# Nanobody mutations against a Terriglobia DUF5666 domain-containing protein

The target is a DUF5666 domain-containing protein from Terriglobia.

Target sequence: MKIKTLGLAILLAAGFLASSATADQPKSYRITIGAVSKVGQAELQPGEYRLVVDEPKVRFIEQKSGKSVELDAKVESGDRKFDSTEIRSAQVDGASQIREIRIGGTKTRIAFD

Starting nanobody, numbered sequentially rather than by an antibody scheme: QVQLQESGGGLVQAGGSLRLSCAASGTTVSTNDMGWYRQAPGKEREFVATIFSRGFTFYADSVKGRFTISRDNAKNTVYLQMNSLKPEDTAVYYCAVQPPGGGLGSPSDDYWGQGTQVTVSS

In silico complex, binder last:
């Protein structure tokens, strides 16, 4: 049946061509920042954010305003999926400094210096 | 000097479509983050969509799946295709340019267009 082989190739070529041309959209995650926090040199107000991972950069996009900050980060993959999203911070000079974000339901950990 | 000119607004029935254009001069749309924002009467300006300089896109939850931002680098123009329009989409739509990696807490969108009115009737 030559048509099913040709049809599959046409479907794969058309689908793969369209999908492959657009396949580099970076992954993003919804996160909630519960208190005023710093990341790098930026200050984040409490609110909903979209965290876009576009290595070696990550971008925090504030959902309400569309404003964002982009900075370098280390994106690491663990052996097991995290149970929940966690923002891990340290106190630096009286301010909460974000050090690491673990993405719930994924193996992804994002570290900031 | 950066200038942005929006066009393509108008009156449309619910369920209809419009395409907005933003022609830019004094800057290059492909090397900046380009965004659409909207403001309804009595409300604060709200985010709609961004196309980043590296080509990926981001949408407000309220428009995701219905609106598509795109650009034509040869025409130095950004587009917003708006499908399945609802009365809640009624607003003045503004194009904006942001340098890549703009800052939270400060206006990084120093340049805005004049806006184009979109009115969606029930």
């Amino acid at each position: 049946m030559k048509i099913k082989t040709l049809g599959l190739a046409i479907l794969l070529a058309a689908g793969f061509l369209a999908s492959s041309a657009t396949a580099d959209q970076p992954k993003s995650y919804r996160i909630t920042i519960g208190a005023v926090s710093k990341v790098g040199q930026a200050e984040l107000q409490p609110g909903e954010y979209r965290l876009v991972v576009d290595e070696p950069k990550v971008r925090f996009i504030e959902q309400k305003s569309g404003k964002s900050v982009e900075l370098d980060a280390k994106v690491e993959s663990g052996d097991r999926k995290f149970d929940s999203t966690e923002i891990r911070s340290a106190q630096v000079d009286g301010a909460s400094q974000i050090r690491e974000i673990r993405i719930g339901g994924t193996k992804t950990r994002i570290a900031f210096d | 000097q950066v200038q942005l000119q929006e066009s393509g607004g108008g009156l449309v029935q619910a369920g209809g479509s419009l395409r907005l254009s933003c022609a830019a001069s004094g800057t290059t749309v492909s090397t900046n983050d380009m965004g659409w924002y909207r403001q309804a009467p009595g409300k604060e300006r709200e985010f709609v969509a961004t196309i980043f300089s590296r080509g990926f896109t981001f949408y407000a939850d309220s428009v995701k799946g219905r609106f598509t931002i795109s650009r034509d680098n040869a025409k130095n123009t950004v587009y917003l295709q708006m499908n399945s329009l609802k009365p809640e989409d009624t607003a003045v739509y503004y194009c904006a340019v942001q340098p890549p990696g703009g800052g939270l807490g400060s206006p990084s969108d120093d340049y805005w267009g004049q806006g184009t009115q979109v009115t969606v009737s029930s």

All structures and outcomes here come from computation, and none has been measured.

## Phe58 to Trp and Gly102 to Asp

For the binder carrying Phe58 to Trp and Gly102 to Asp, the predicted association with the target is disfavored relative to the running best, which is the starting design. In CDR2, Phe58 rests against the target's Arg50 and Ile61, and the larger tryptophan keeps the same partners. In CDR3, position 102 trades a glancing contact with target Ser68 for equally faint ones with Gln41 and Ala42. The contacts do not explain the loss, and neither mutation can be blamed alone. Both are dropped.

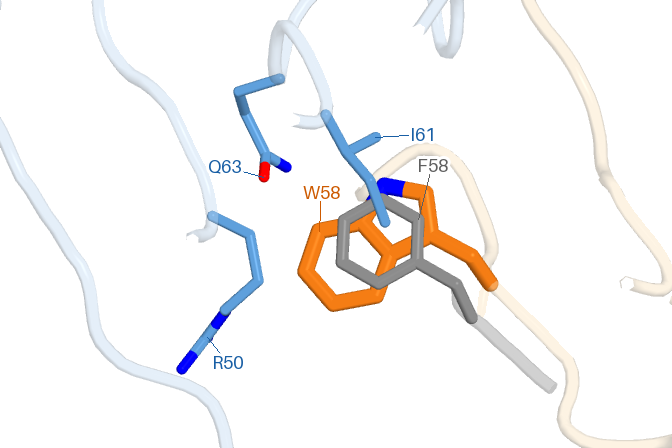
Phe58 to Trp, with the old side chain in gray, the new one in orange, and target Arg50, Ile61 and Gln63 in blue. Dashes in these pictures mark polar contacts in a single prediction; only those that persist from model to model count as bonds in the text.

## Phe56 to Ser

Phe56 to Ser on the binder leaves predicted binding flat against the running best. This CDR2 ring lies against target Pro26, Val52 and Asp54, whereas the small serine finds no lasting partner. The binder's neighboring Thr57 also loses its hydrogen bonds to target Gln25. That so much contact can go suggests the plain phenyl ring brings little net benefit here. Phe56 stays.

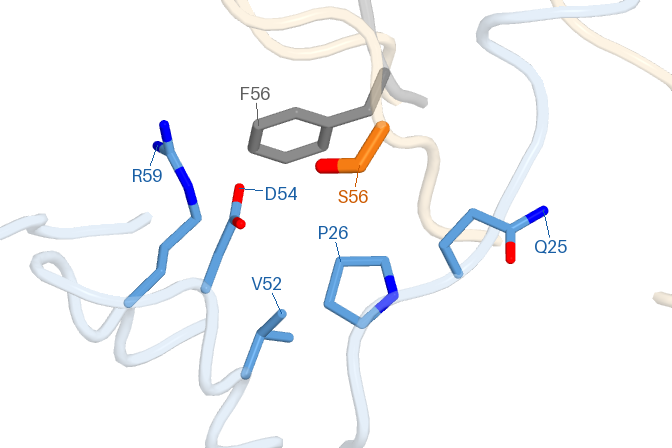
Phe56 to Ser, with target Gln25, Pro26, Val52, Asp54 and Arg59.

## Ser106 to Leu

Given Ser106 to Leu, modelled binding to the target stays level. The CDR3 serine only brushes target Lys67, and leucine makes no consistent contact. A hydrophobic side chain generally helps when it can be buried, and this one appears to find no such place. The mutation is not kept.

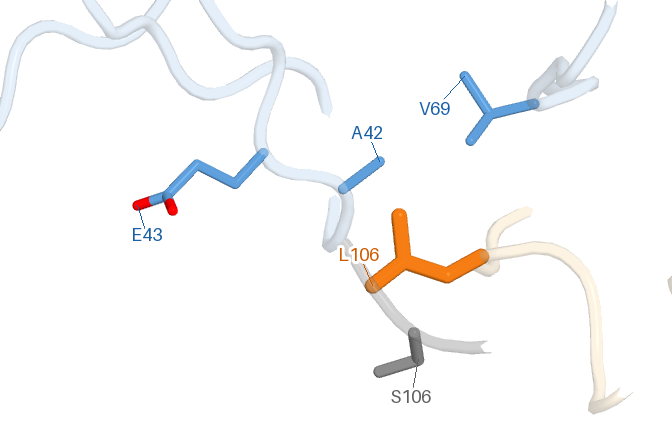
Ser106 to Leu, with the old binder laid onto the new pose beside target Ala42, Glu43 and Val69.

## Phe52 to Glu and Gly103 to Ile

Judged against the running best, Phe52 to Glu with Gly103 to Ile confers greatly diminished predicted binding. Beforehand, Phe52 in CDR2 covers target Arg59 and Ile61, and Gly103 in CDR3 grazes target Ser68. The variant cannot be placed reliably on the target, so its contacts are unknown. A carboxylate may be a poor substitute for a ring beside the nonpolar Ile61, even with an arginine nearby, but isoleucine could also restrict a loop that needs glycine's flexibility. Neither mutation is kept.

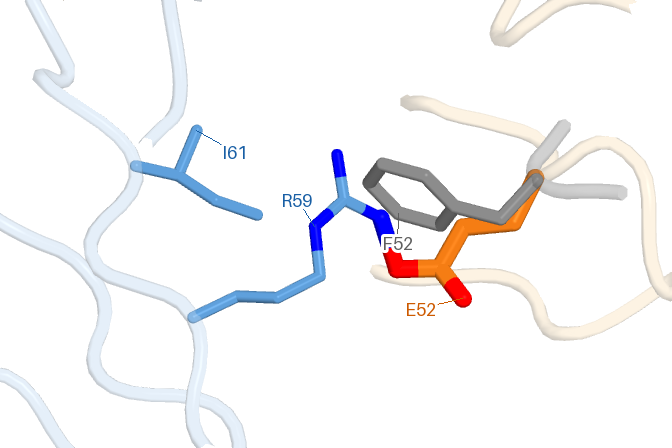
Phe52 to Glu, with target Arg59 and Ile61.

## Gly105 to Ser

The Gly105 to Ser variant's affinity for the target is estimated to be higher than that of the running best. Neither residue holds a steady contact from this CDR3 position, and the binder's Thr57 loses its backbone hydrogen bond to target Gln25, so the contacts do not account for the gain. One possibility is that serine, being less flexible than glycine, steadies the loop. This variant becomes the running best.

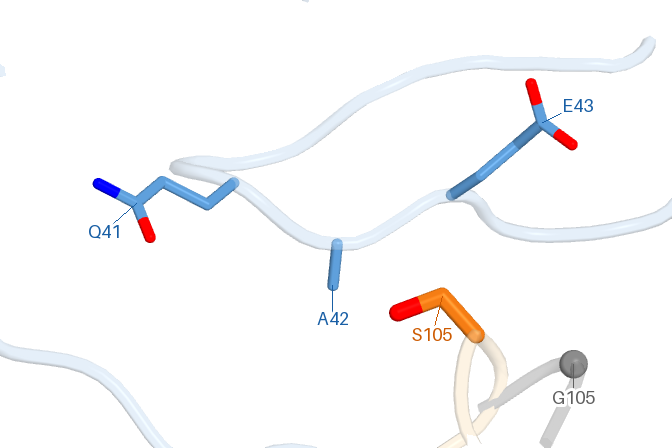
Gly105 to Ser, with target Gln41, Ala42 and Glu43.

## Asp33 to Trp

Introducing Asp33 to Trp is predicted to lower binding to the target. Asp33, in CDR1, forms a salt bridge with target Arg59. Tryptophan spreads over target Arg59, Ser68 and Glu70 but cannot pair with the arginine's charge. Elsewhere, binder Arg54 loses its salt bridge to target Glu70, binder Phe56 exchanges target Arg59 for Gln25, and binder Leu104 leaves target Tyr49. A small acid seems to suit this spot better than a bulky ring that disturbs other contacts. Asp33 stays.

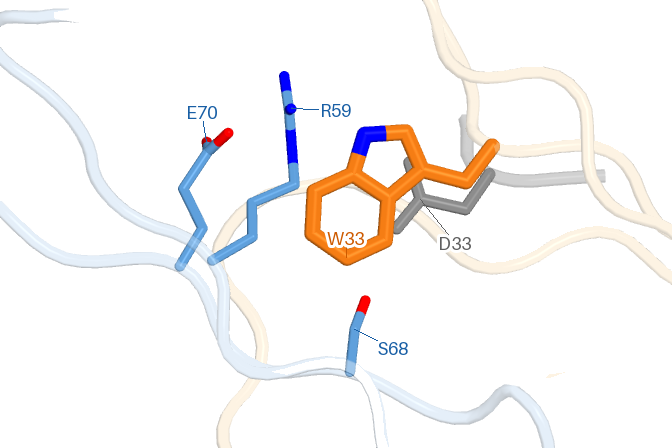
Asp33 to Trp, with target Arg59, Ser68 and Glu70.

## Arg54 to Lys

For the binder carrying Arg54 to Lys, the computed association is on par with the running best. The CDR2 arginine forms salt bridges with the target's Asp54 and Glu70, while lysine keeps only the link to Asp54. A positive charge facing these acidic strand residues may be enough, although no neutral residue is tried. Arg54 is retained.

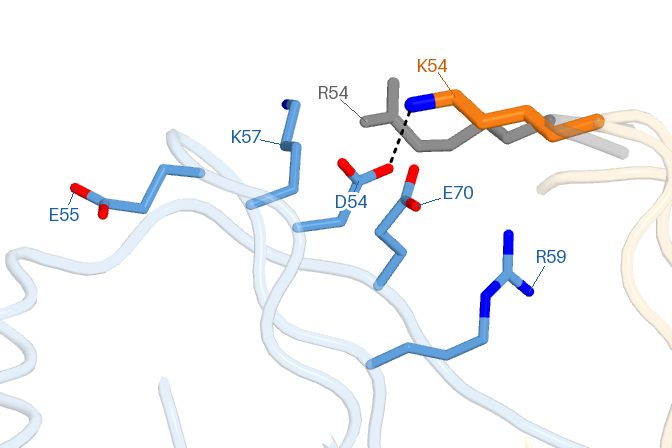
Arg54 to Lys, with target Asp54, Glu55, Lys57, Arg59 and Glu70.

## Phe58 to Tyr

Phe58 to Tyr on the binder leaves expected binding flat against the running best. Phenylalanine here meets target Arg50, Ile61, Gln63 and Gly66, and tyrosine keeps Arg50 and Ile61. Binder Thr57 regains its backbone hydrogen bond to target Gln25, while binder Leu104 loses target Tyr49. The shared ring probably does the work, since the added hydroxyl finds no hydrogen-bond partner. Phe58 stays.

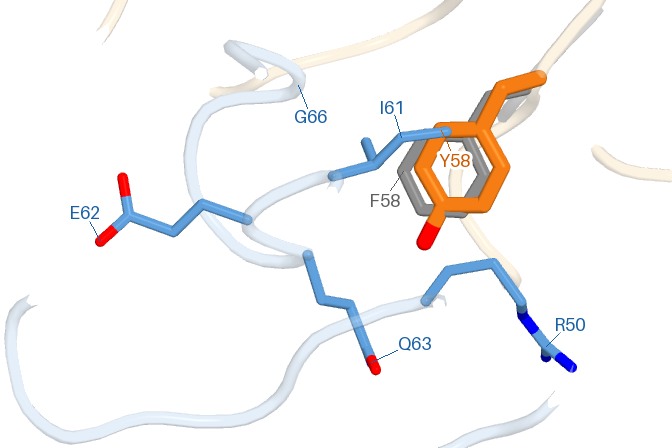
Phe58 to Tyr, with target Arg50, Ile61, Glu62, Gln63 and Gly66.

## Phe52 to Tyr

Given Phe52 to Tyr, predicted binding to the target rises. The ring still sits against target Arg59 and Ile61, and the side chain now hydrogen-bonds to the backbone of target Gly66. The binder's framework Phe47 also gains contact with target Lys64. The likely advantage is that the hydroxyl adds a polar anchor without sacrificing any packing. Tyr52 joins Ser105 in the running best.

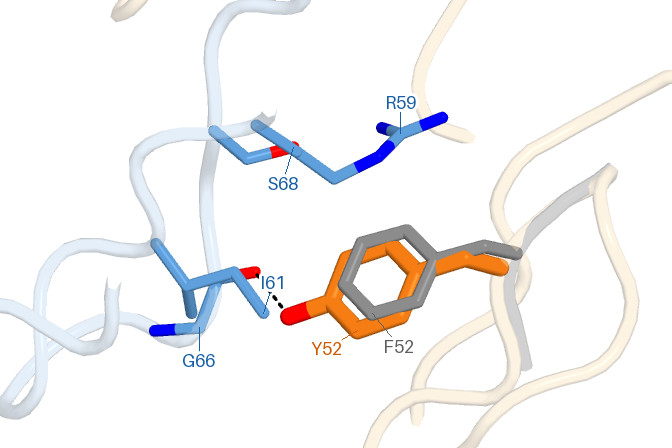
Phe52 to Tyr, with target Arg59, Ile61, Gly66 and Ser68.

## Leu104 to Gly

Judged against the running best, Leu104 to Gly confers essentially no change in modelled binding. The CDR3 leucine nestles among target Leu44, Tyr49, Lys67, Ser68 and Val69, whereas glycine only skims Val69. Despite its broad footprint, the side chain appears dispensable, which the contacts alone would not suggest. Leu104 stays.

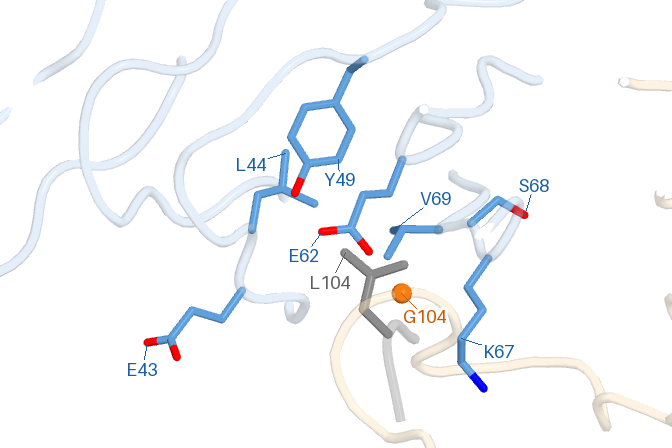
Leu104 to Gly, with target residues including Leu44, Tyr49, Lys67, Ser68 and Val69.

## Leu104 to Gln

The Leu104 to Gln variant's affinity is estimated to be close to that of the running best. The polar glutamine gives up the same leucine contacts and makes only light ones with target Glu43 and Val69. Together with the glycine result, this suggests that hydrophobic packing at binder position 104 contributes little. The running best is unchanged.

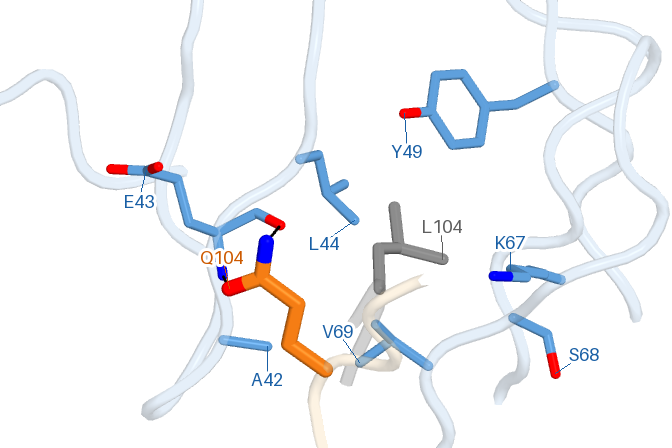
Leu104 to Gln, with target residues including Glu43, Leu44, Tyr49, Lys67 and Val69.

## Phe56 to Tyr and Gly102 to Arg

Introducing Phe56 to Tyr and Gly102 to Arg is expected to raise binding to the target. Tyr56 keeps the ring's contacts with target Pro26, Val52 and Arg59, adds Asp54, and hydrogen-bonds to Arg59. Arg102 lightly touches target Gln41, Ala42, Glu43 and Val69, where glycine had no stable contact. Binder Gln98 comes to rest on target Lys67, and binder Phe47 loses target Lys64.

The new hydrogen bond is a plausible source of the gain, but this variant alone cannot separate the mutations. Both enter the running best.

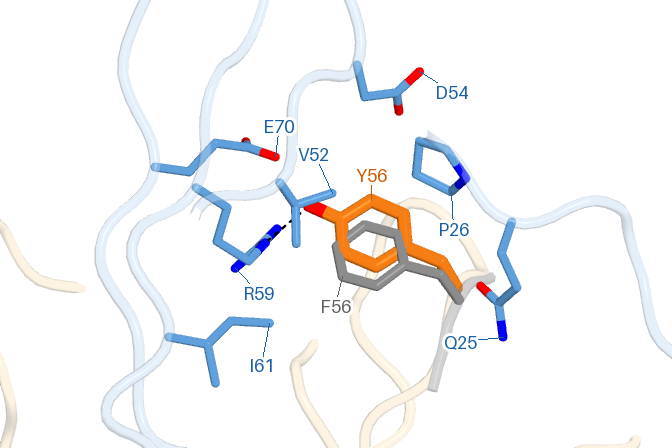
Phe56 to Tyr, with target residues including Pro26, Val52, Asp54 and Arg59.

## Arg102 to Gly

For the binder carrying Arg102 to Gly, the predicted association is on par with the running best. The arginine's faint contacts give way to a slight touch on target Ser68, and binder Ser105 loses the hydrogen bonds it makes to target Lys67 in the running best. Because this reversion keeps Tyr56 and holds its ground, it points to Phe56 to Tyr as the useful half of the preceding pair. The reversion is not adopted, so Arg102 remains.

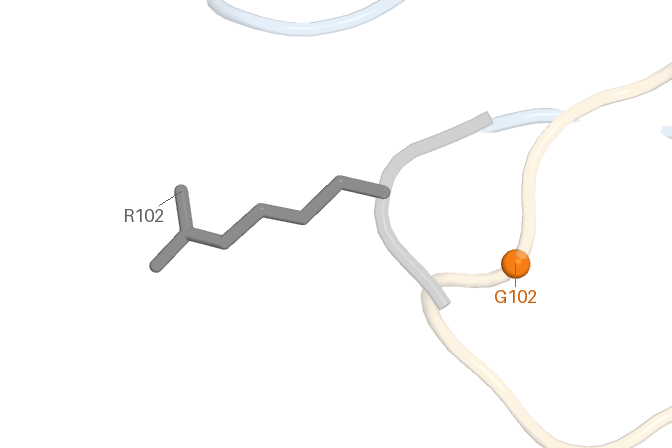
Arg102 to Gly, with the old binder laid onto the new pose and no target residue close enough to be drawn.

## Phe58 to Lys and Leu104 to Tyr

Phe58 to Lys and Leu104 to Tyr on the binder send predicted binding far below the running best. Beforehand, Phe58 lies against target Arg50, Ile61 and Gln63, and Leu104 against target Glu62, Lys67 and Ser68. No trustworthy bound arrangement emerges for the variant. Lysine would remove a ring and put a positive charge near target Arg50, making it the likelier cause. However, position 104's tolerance of glycine and glutamine does not show that tyrosine fits. Both mutations are dropped.

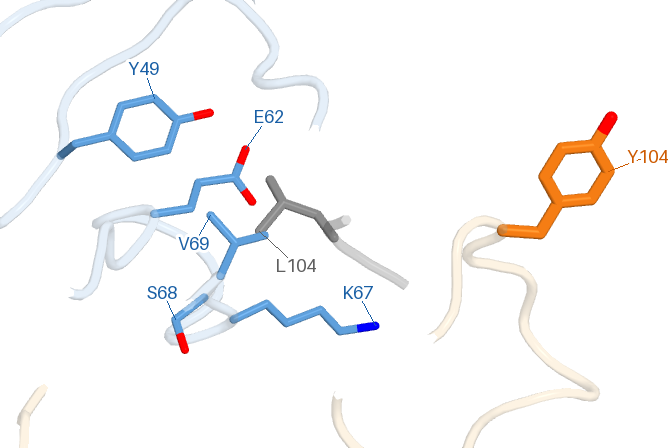
Leu104 to Tyr, with the variant laid onto the earlier design's pose beside target Tyr49, Glu62, Lys67, Ser68 and Val69.

## Phe58 to Ser

Given Phe58 to Ser, computed binding to the target drops sharply. Serine scarcely reaches target Arg50, Ile61 and Gln63, which the ring had covered. The loss spreads along CDR2, as Tyr56 leaves target Asp54 and Thr57 loses its hydrogen bonds to target Gln25, although framework Phe47 regains target Lys64. This single mutation suggests that the ring is an anchor, burying the isoleucine and the nonpolar part of the arginine while holding its own neighbors in place. Phe58 stays.

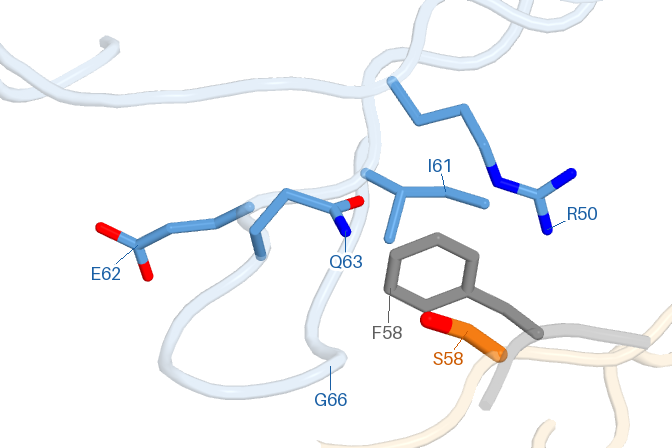
Phe58 to Ser, with target Arg50, Ile61, Glu62, Gln63 and Gly66.

## Tyr56 to Gly and Gly103 to Ser

Judged against the running best, Tyr56 to Gly with Gly103 to Ser confers much weaker predicted binding. The tyrosine's packing and hydrogen bond shrink to a slight touch on target Arg59. Binder Asp33 loses its salt bridge to that arginine, and binder Arg54 loses both its salt bridge to target Asp54 and its contact with target Lys57. New contacts from binder Phe47 and Leu104, and a backbone hydrogen bond from binder Gly55 to target Arg59, do not compensate.

Position 103 stays peripheral, brushing target Ala42 and Val69 and swapping Ser68 for Glu43. The contacts implicate position 56, though a cost from Ser103 cannot be excluded. Neither mutation is kept.

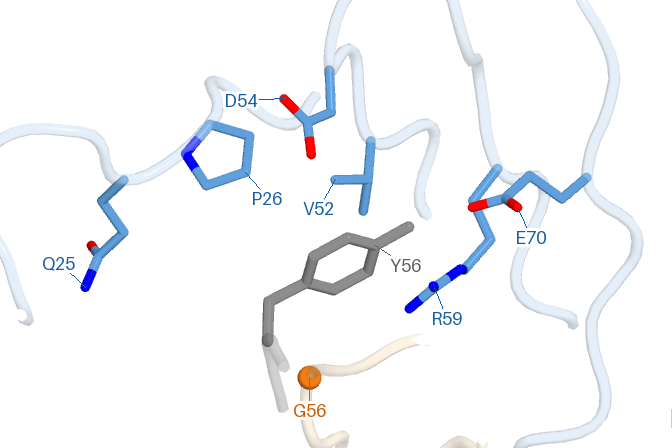
Tyr56 to Gly, with target residues including Pro26, Val52, Asp54 and Arg59.

## Tyr56 to Thr

The Tyr56 to Thr variant's affinity is estimated to be lower than that of the running best. Threonine only grazes target Pro26 and Val52 and makes no hydrogen bond to target Arg59. Binder Thr57 loses its hydrogen bonds to target Gln25, and binder Arg54 no longer lies against target Glu70. Since phenylalanine and serine fare alike earlier, tyrosine's advantage probably comes from a hydroxyl held far enough out to reach Arg59, which threonine is too short to do. Tyr56 stays.

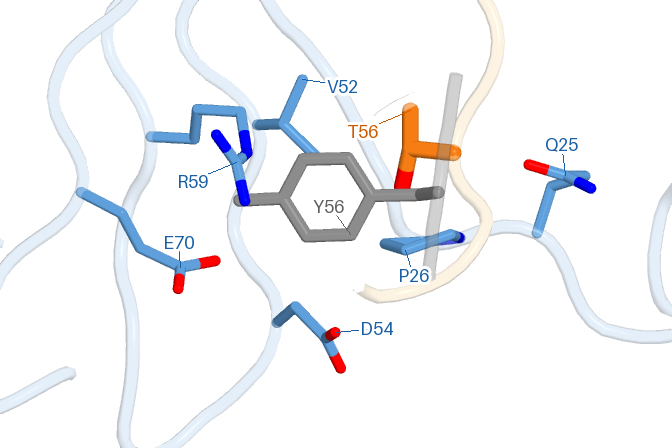
Tyr56 to Thr, with target Gln25, Pro26, Val52, Asp54, Arg59 and Glu70.

## Phe52 to Tyr, Phe56 to Tyr, Gly102 to Arg and Gly105 to Ser together

The best design overall carries these four mutations. It is predicted to bind far better than the starting nanobody, and its interface is modelled with confidence.

Final sequence: QVQLQESGGGLVQAGGSLRLSCAASGTTVSTNDMGWYRQAPGKEREFVATIYSRGYTFYADSVKGRFTISRDNAKNTVYLQMNSLKPEDTAVYYCAVQPPGRGLSSPSDDYWGQGTQVTVSS

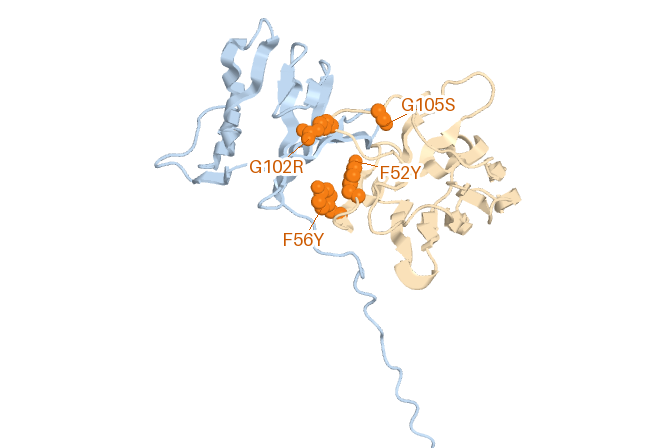
The whole final complex, with the target in pale blue, the binder in pale orange, and the side chains that differ from the start as orange spheres.

## What this target wants from a binder

The predictions favor an aromatic CDR2 laid across the target strands that carry Arg50, Val52, Arg59 and Ile61. Binder position 58 needs a ring, with phenylalanine and tyrosine serving about equally. At binder positions 52 and 56 tyrosine is preferred, apparently because each hydroxyl has a partner on the target: the Gly66 backbone and Arg59, respectively.

Charge pairs flank these rings. The models favor the binder's Asp33 opposite target Arg59, and accept either arginine or lysine at binder position 54 opposite target Asp54.

In CDR3, serine is favored over glycine at position 105. In the final model it joins binder Gln98, Ser106 and Asp110 around target Lys67, although that contact is absent when the serine first helps. Binder positions 102, 104 and 106 tolerate the single mutations tried.

The predictions argue against short side chains in place of the binder's Phe58 or Tyr56, and against tryptophan in place of Asp33. Charged residues at binder positions 52 and 58, and replacements for Gly103, also call for caution, though that evidence comes only from paired mutations.